# A minibinder against a Cytophagales cell division protein

A methionine is the landmark of this site, offering a flexible, nonpolar side chain on a helix between patches of charged residues. It belongs to a protein involved in cell division from Cytophagales, and the sequence here may be just one domain. The binder is a helical design of 94 residues.

Target sequence: MMEKQEVLQLHERLNERFFGASGLRDERALEAALARPLASFGGDELYPGPLEKAAALAESLTKNHPFVEGNMRTAYVLMRLQLLEAGLDLSAGEEERQQLMLALATSRMHYSQLLAWLQQHTKRAP

Starting binder sequence: ESERSLIAAVVLVYLEILYPEYPRYIERALKNERIRELIDKIVDIAEEIAEKFGKKLSDLSDEEGKEFLREVKEEGFKPYEEEILNILEEERRR

Here is the predicted structure of the unmutated complex.
Amino acid sequence: MMEKQEVLQLHERLNERFFGASGLRDERALEAALARPLASFGGDELYPGPLEKAAALAESLTKNHPFVEGNMRTAYVLMRLQLLEAGLDLSAGEEERQQLMLALATSRMHYSQLLAWLQQHTKRAP
Amino acid sequence: ESERSLIAAVVLVYLEILYPEYPRYIERALKNERIRELIDKIVDIAEEIAEKFGKKLSDLSDEEGKEFLREVKEEGFKPYEEEILNILEEERRR
């Protein structure tokens, strides 16, 4: 899992290079989003696998809105990096990839829907 | 978040989704100035396309969203596709 400072640097680069105001709107919202995939209850991880962690991270970043701008792009990149760290990458047909993008841009996909999507559309990375 | 910023995010993600045989495209775009320039041009085009719907991108219906993405692919990405693929292919062969 990337640390907060690494996430802030990535966010700044993404917005600098691809238009967008950089900066935090709500630092606690960012900290909560980064902590969510690591949450446990009674000794059990709430998000035990890499797909669960990636879905939780992406949902939390888009819903918590920690940055002034660039929450969707940062959420996508971090989700993919978390998958890649686990040796996975996205694999989907064009229509399914469009569904993911629109869901992230509109914040309409909840955790369980995103997890189901990832379960159907990830593969081992080359 | 400004509308242009959200459109830019969509273009970035769509680029990586359109060319799945070249993973980590966003990281490549962060390092490659020509790809960044092409993305900027595509964002300008996508912004013009989005204005046709007369509402925020986040408010598009599923059908409107599909049409927006179809137009962005055809009007925005297609004119630069050969150049994008050539850059990606050169990086893969390294």

All structures and effects on binding described here come from a structure prediction model, not from bench experiments.

The methionine is target Met101. The binder's first helix lies across it and nearby Met72, Arg73 and Tyr76, while its fourth helix also reaches Met101. The second and third helices meet target Arg17 and Phe18, and loops touch target Glu69 and Arg108. Each mutant is made from the incumbent, the best design so far, and compared with it. All mutations are in the binder.

## 1. V13A

V13A is predicted to destabilize the complex severely. Binder Val13, in the first helix, nestles against target Met72, Tyr76 and Met101, and with alanine there the model finds no reliable binding arrangement. Removing the branched side chain probably leaves a gap in this nonpolar patch.

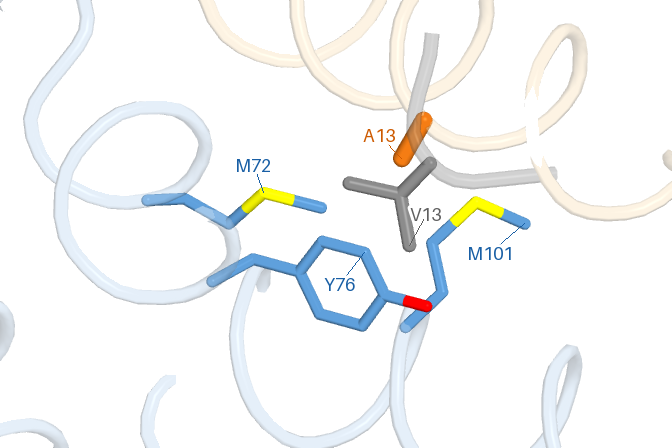
V13A with target Met72, Tyr76 and Met101, showing the old side chain in gray, the new one in orange and target residues in blue. Here and below, any dashes link polar atoms that lie close in one sampled model; the text follows the consensus of the predictions, so the two can differ.

## 2. I17Q and S58A

Together, I17Q and S58A make predicted binding weaker. Binder Ile17 rests on target Arg97 and Met101, whereas glutamine turns to Glu94 and hydrogen-bonds to its backbone. In the binder's loop, Ala58 keeps the backbone bond to target Arg108 and adds contact with Thr106. Less nonpolar cover for Met101 is a plausible cost, but the two mutations cannot be separated.

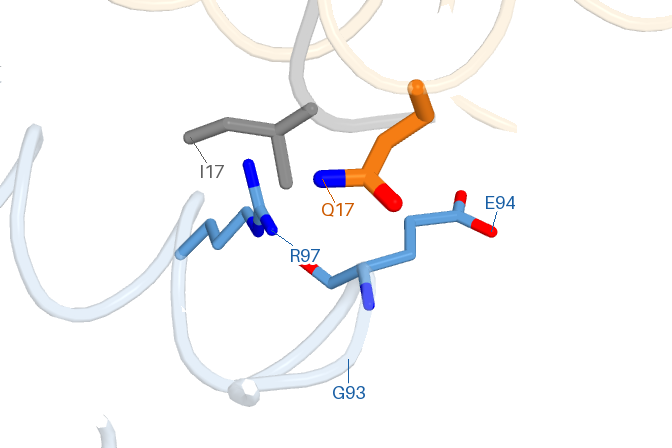
I17Q with target Gly93, Glu94 and Arg97, the old binder overlaid on the new pose.

## 3. P20L

With P20L, the modelled interface deteriorates. Neither proline nor leucine makes lasting target contact from this loop after the first helix. Elsewhere, binder Pro23 gains contact with target Arg80 and Leu84, while binder Leu12 and Leu30 leave target Phe18. Proline's rigid backbone may help position the neighbouring helices.

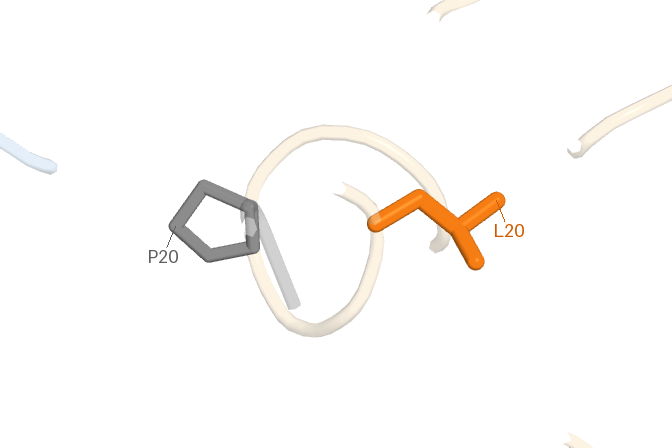
P20L, the old binder overlaid on the new pose, with no target residue near enough to draw.

## 4. L18Q

The L18Q mutant underperforms in silico. Binder Leu18, late in the first helix, only grazes target Glu94, and glutamine forms a hydrogen bond to target Arg97. However, the pose shifts, and binder Glu1, Ser2 and Ser5 each lose an interaction with target Glu69. The new bond apparently does not make up for that rearrangement.

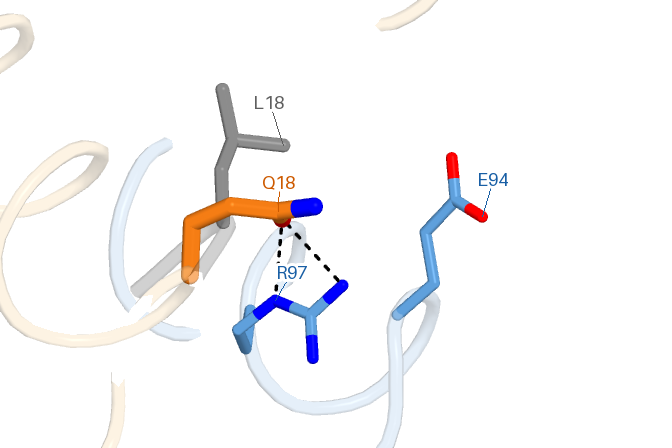
L18Q with target Glu94 and Arg97.

## 5. R36M

R36M is predicted to diminish binding sharply. Binder Arg36, in the third helix, lies against target Arg17 and Phe18. Methionine removes a close pairing of positive charges, yet the mutant cannot be placed with confidence. Arginine's flat guanidinium group can stack with aromatic rings and other arginines, which may outweigh the repulsion here.

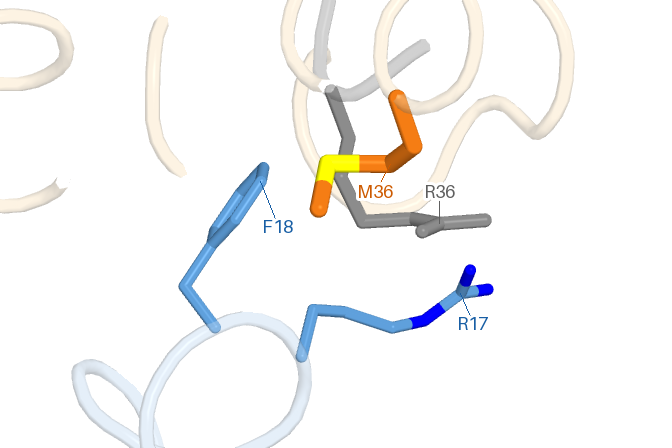
R36M with target Arg17 and Phe18.

## 6. S58N

Predicted binding is much weaker with S58N. Binder Ser58 bonds through the backbone to target Arg108, and asparagine leaves the model without a dependable pose. The contacts do not explain this, since alanine retained that bond in mutant 2. Asparagine might favor a different loop shape.

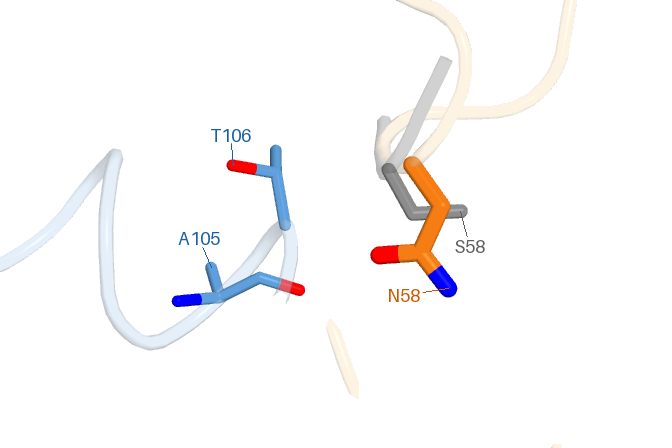
S58N with target Ala105 and Thr106.

## 7. E1T

E1T is predicted to destabilize the complex. At the binder's N-terminus, Glu1 leans on target Glu69 and hydrogen-bonds to the Gly70 backbone, while threonine only brushes Glu69. Hydrogen bonds from binder Ser5 to target Arg73 and binder Glu16 to target Tyr76 also disappear. The shorter side chain probably lacks the reach to secure this end.

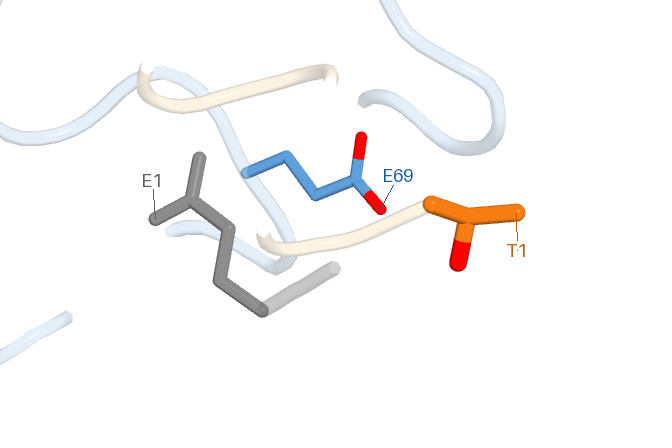
E1T with target Glu69, the old binder overlaid on the new pose.

## 8. V10F

The modelled interface deteriorates badly with V10F. Binder Val10 sits against target Met101, and phenylalanine keeps that contact while extending to Leu102. One helical turn away, though, binder Tyr14 loses its hold on Met101. The ring seems too bulky for this spot, crowding a neighbour even as it adds contact.

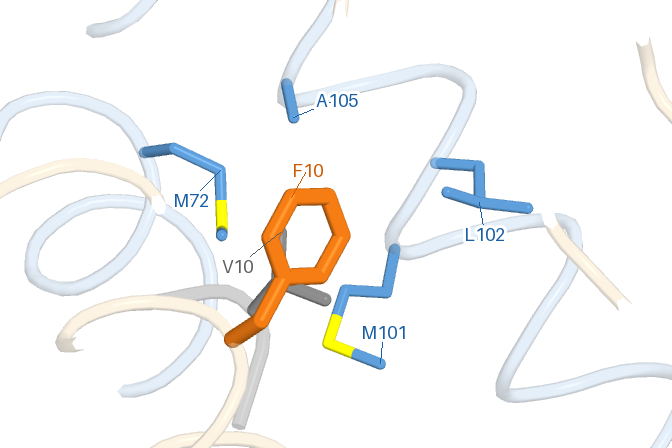
V10F with target Met72, Met101, Leu102 and Ala105.

## 9. E1D and A8P

The mutant carrying E1D and A8P underperforms in silico. Aspartate keeps the charge of binder Glu1 but loses steady contact with target Glu69 and Gly70. Binder Pro8 meets target Phe19 more fully than alanine does, though proline tends to distort helices. Either shorter reach or a disturbed first helix could be responsible.

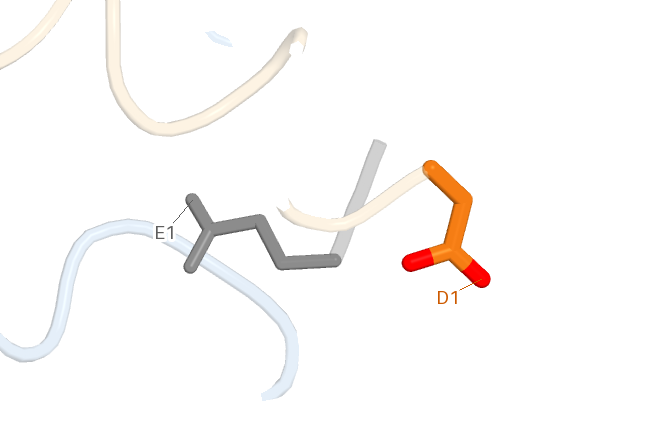
E1D, the old binder overlaid on the new pose, with no target residue within drawing range.

## 10. P20F

P20F is predicted to diminish binding. Like proline, phenylalanine stays clear of the target. The binder's neighbouring Glu21, Tyr22 and Pro23 gain contacts around target Arg80 and Leu84, while binder Leu30 leaves target Arg17. The resemblance to P20L supports the idea that proline matters for the loop's shape.

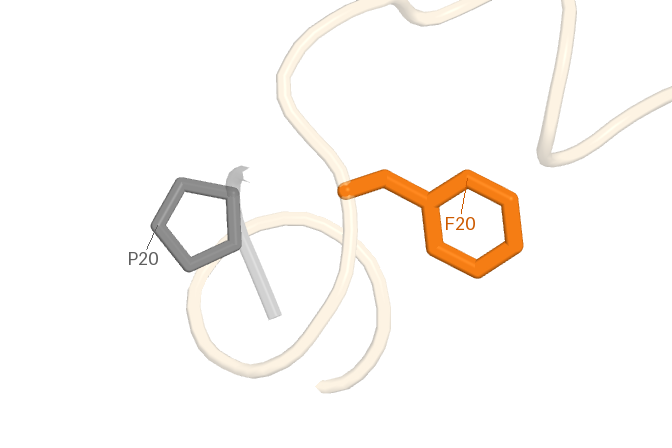
P20F, the old binder overlaid on the new pose, with no target residue close enough to show.

## 11. L69D

L69D makes predicted binding far weaker. From the fourth helix, binder Leu69 covers target Gln98, Met101 and Leu102, and no convincing complex emerges with aspartate. A short, charged side chain would cover this largely nonpolar surface poorly and be costly to remove from water.

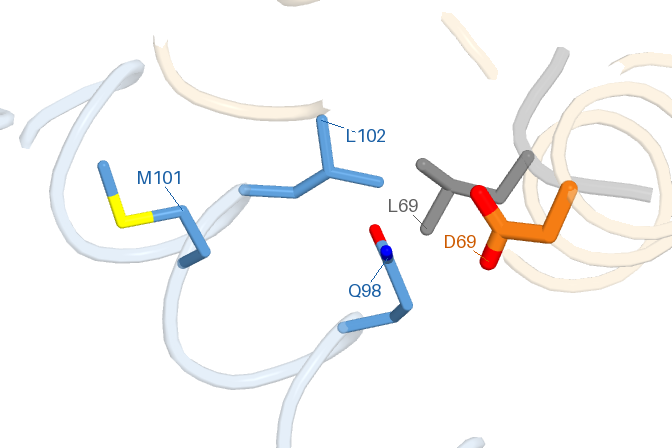
L69D with target Gln98, Met101 and Leu102.

## 12. A9I and E33A

Combining A9I with E33A is predicted to destabilize the complex greatly, leaving its arrangement uncertain. Binder Ala9 lies against target Arg73, whereas binder Glu33, in the third helix, has no persistent target contact. Crowding by isoleucine is a reasonable guess, but an effect of E33A on the binder's fold cannot be excluded.

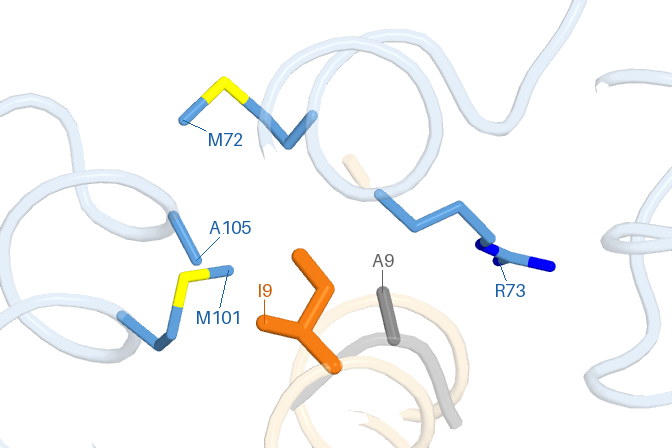
A9I with target Met72, Arg73, Met101 and Ala105.

## 13. S2R and V10W

With S2R and V10W, the modelled interface deteriorates drastically, and no trustworthy pose remains. Binder Ser2 hydrogen-bonds to target Glu69, and binder Val10 contacts target Met101. Tryptophan is even larger than the phenylalanine of mutant 8, so crowding fits both results. The contribution of arginine is unknown.

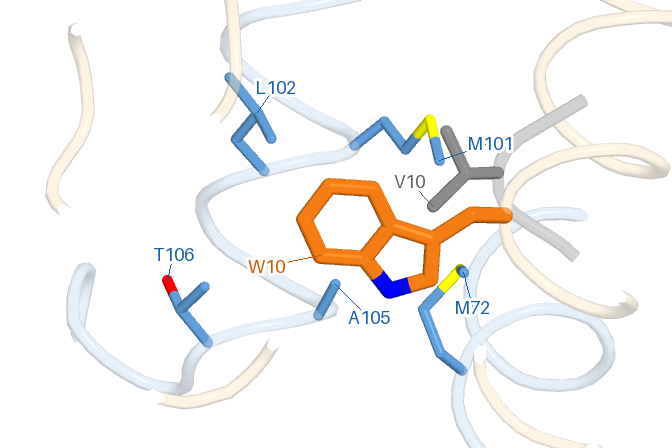
V10W with target Met72, Met101, Leu102, Ala105 and Thr106.

## 14. S5Q

S5Q underperforms in silico by a wide margin. Early in the first helix, binder Ser5 touches target Glu69 and hydrogen-bonds to Arg73. Glutamine keeps only the backbone bond to Arg73 and adds contact with target Phe19, while binder Ser2 loses its bonds to Glu69. The longer side chain may push this end of the helix out of place.

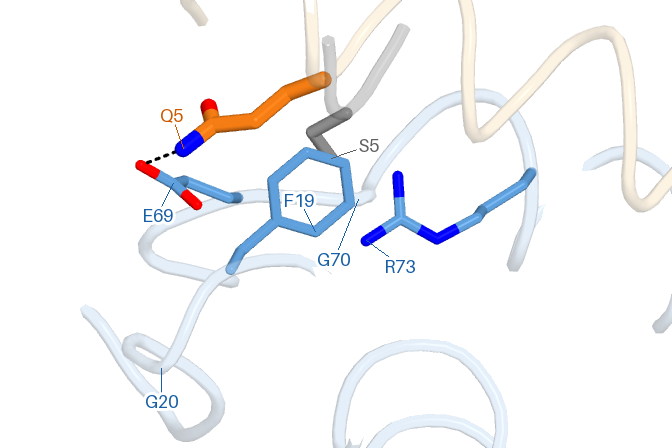
S5Q with target Phe19, Gly20, Glu69, Gly70 and Arg73.

## 15. E16L

Predicted binding is weaker with E16L. Binder Glu16, in the first helix, hydrogen-bonds to target Tyr76 and forms a salt bridge with Arg80. Leucine still touches Tyr76 but can make neither polar interaction, and binder Leu12 and Leu30 slip off target Phe18. An acidic partner seems to suit Arg80 better.

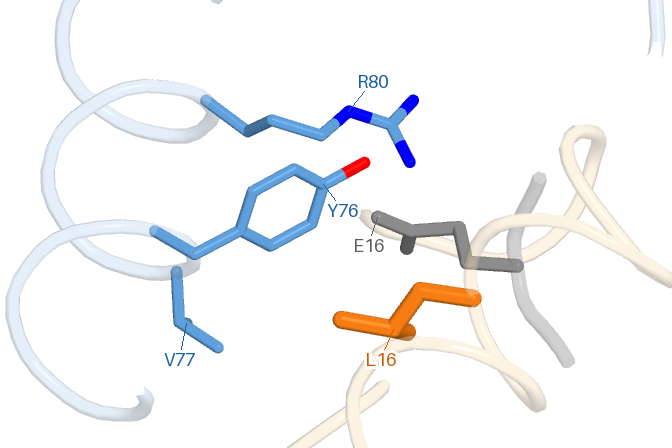
E16L with target Tyr76, Val77 and Arg80.

## 16. N32S

N32S is predicted to boost binding, and this mutant becomes the incumbent. Binder Asn32, between the second and third helices, has no stable target contact, and serine only skims target Arg17. The salt bridge from binder Lys66 to target Glu95 is lost. These contacts do not explain the gain, which may lie in the loop's geometry.

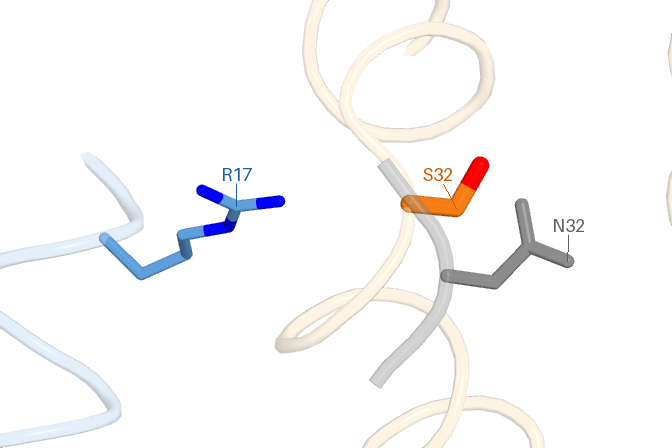
N32S with target Arg17.

## 17. I17D and V43K

Added to the N32S incumbent, I17D and V43K are predicted to diminish binding steeply, with no credible pose found. Binder Ile17 contacts target Glu94, Arg97 and Met101, so aspartate would put a charge beside the methionine and near another acid. Binder Val43, in the third helix, does not engage the target, but lysine could unsettle the fold. Either mutation may be responsible.

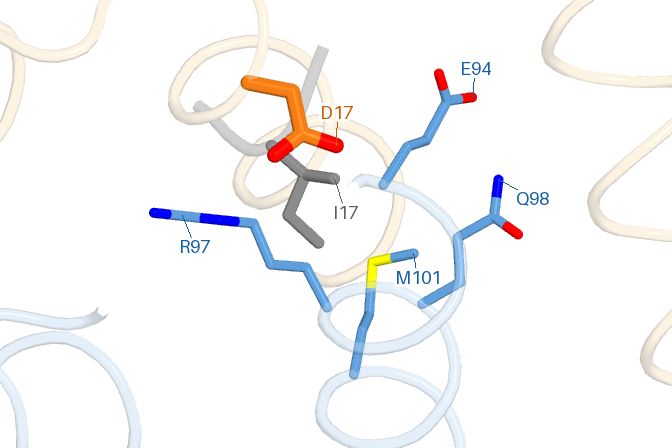
I17D with target Glu94, Arg97, Gln98 and Met101, the mutant overlaid on the earlier design's pose.

## 18. S5G and S58R

With S5G and S58R on the N32S incumbent, the modelled interface improves, and both mutations are kept. Binder Arg58 retains the backbone bond to target Arg108 and adds a hydrogen bond to His65. Binder Gly5 gives up serine's bonds to target Arg73 and only grazes Phe19 and Glu69. Binder Ala8 gains contact with target Phe19 and binder Val10 with target Met72, while binder Glu16 leaves target Tyr76. Arginine's reach, closer helix seating allowed by glycine, or both could explain the gain.

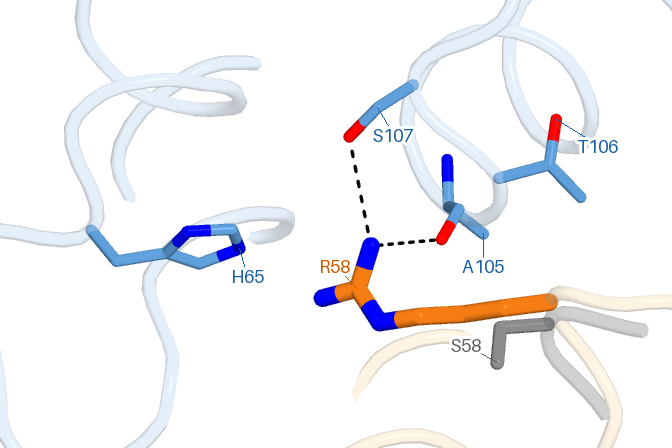
S58R with target His65, Ala105, Thr106 and Ser107.

## The resulting design

Mutant 18, carrying S5G, N32S and S58R, is the best overall. It far outperforms the starting design in silico, and its interface is predicted with confidence.

Final binder sequence: ESERGLIAAVVLVYLEILYPEYPRYIERALKSERIRELIDKIVDIAEEIAEKFGKKLRDLSDEEGKEFLREVKEEGFKPYEEEILNILEEERRR

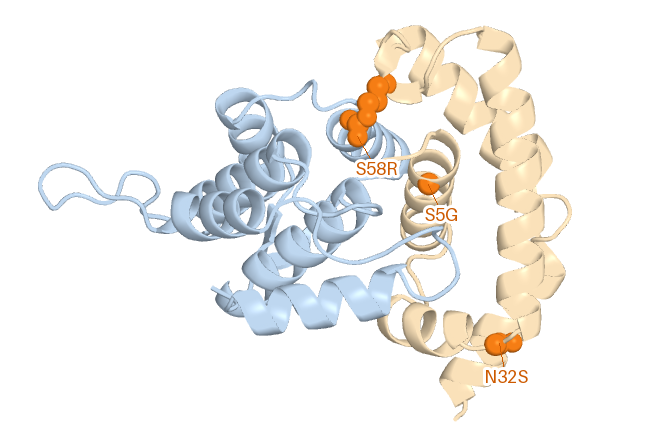
The whole final complex, with the target in pale blue, the binder in pale orange and side chains that differ from the start as orange spheres.

## What this target wants from a binder

The predictions favor closely fitted nonpolar side chains around target Met101, supplied by binder Val10, Val13, Ile17 and Leu69, with Tyr14 also hydrogen-bonding to target Gln98. Alanine appears too small at binder position 13, phenylalanine too large at 10, and aspartate unsuitable at 69. Evidence for isoleucine at 17 and alanine at 9 comes only from double mutants.

Around that core, the models favor binder Glu16 opposite target Arg80, binder Arg36 against target Arg17 and Phe18, and the reach of binder Glu1 toward target Gly70. They also favor binder Leu18, Pro20 and Ser32, despite little or no direct contact. Glycine at binder position 5 and arginine at 58 are supported as a pair, whereas glutamine at 5 and asparagine at 58 are each predicted to weaken binding greatly.

Overall, the predictions argue against adding bulk or charge to the nonpolar centre, replacing the loop proline, or gaining one contact at the expense of the first helix's seating.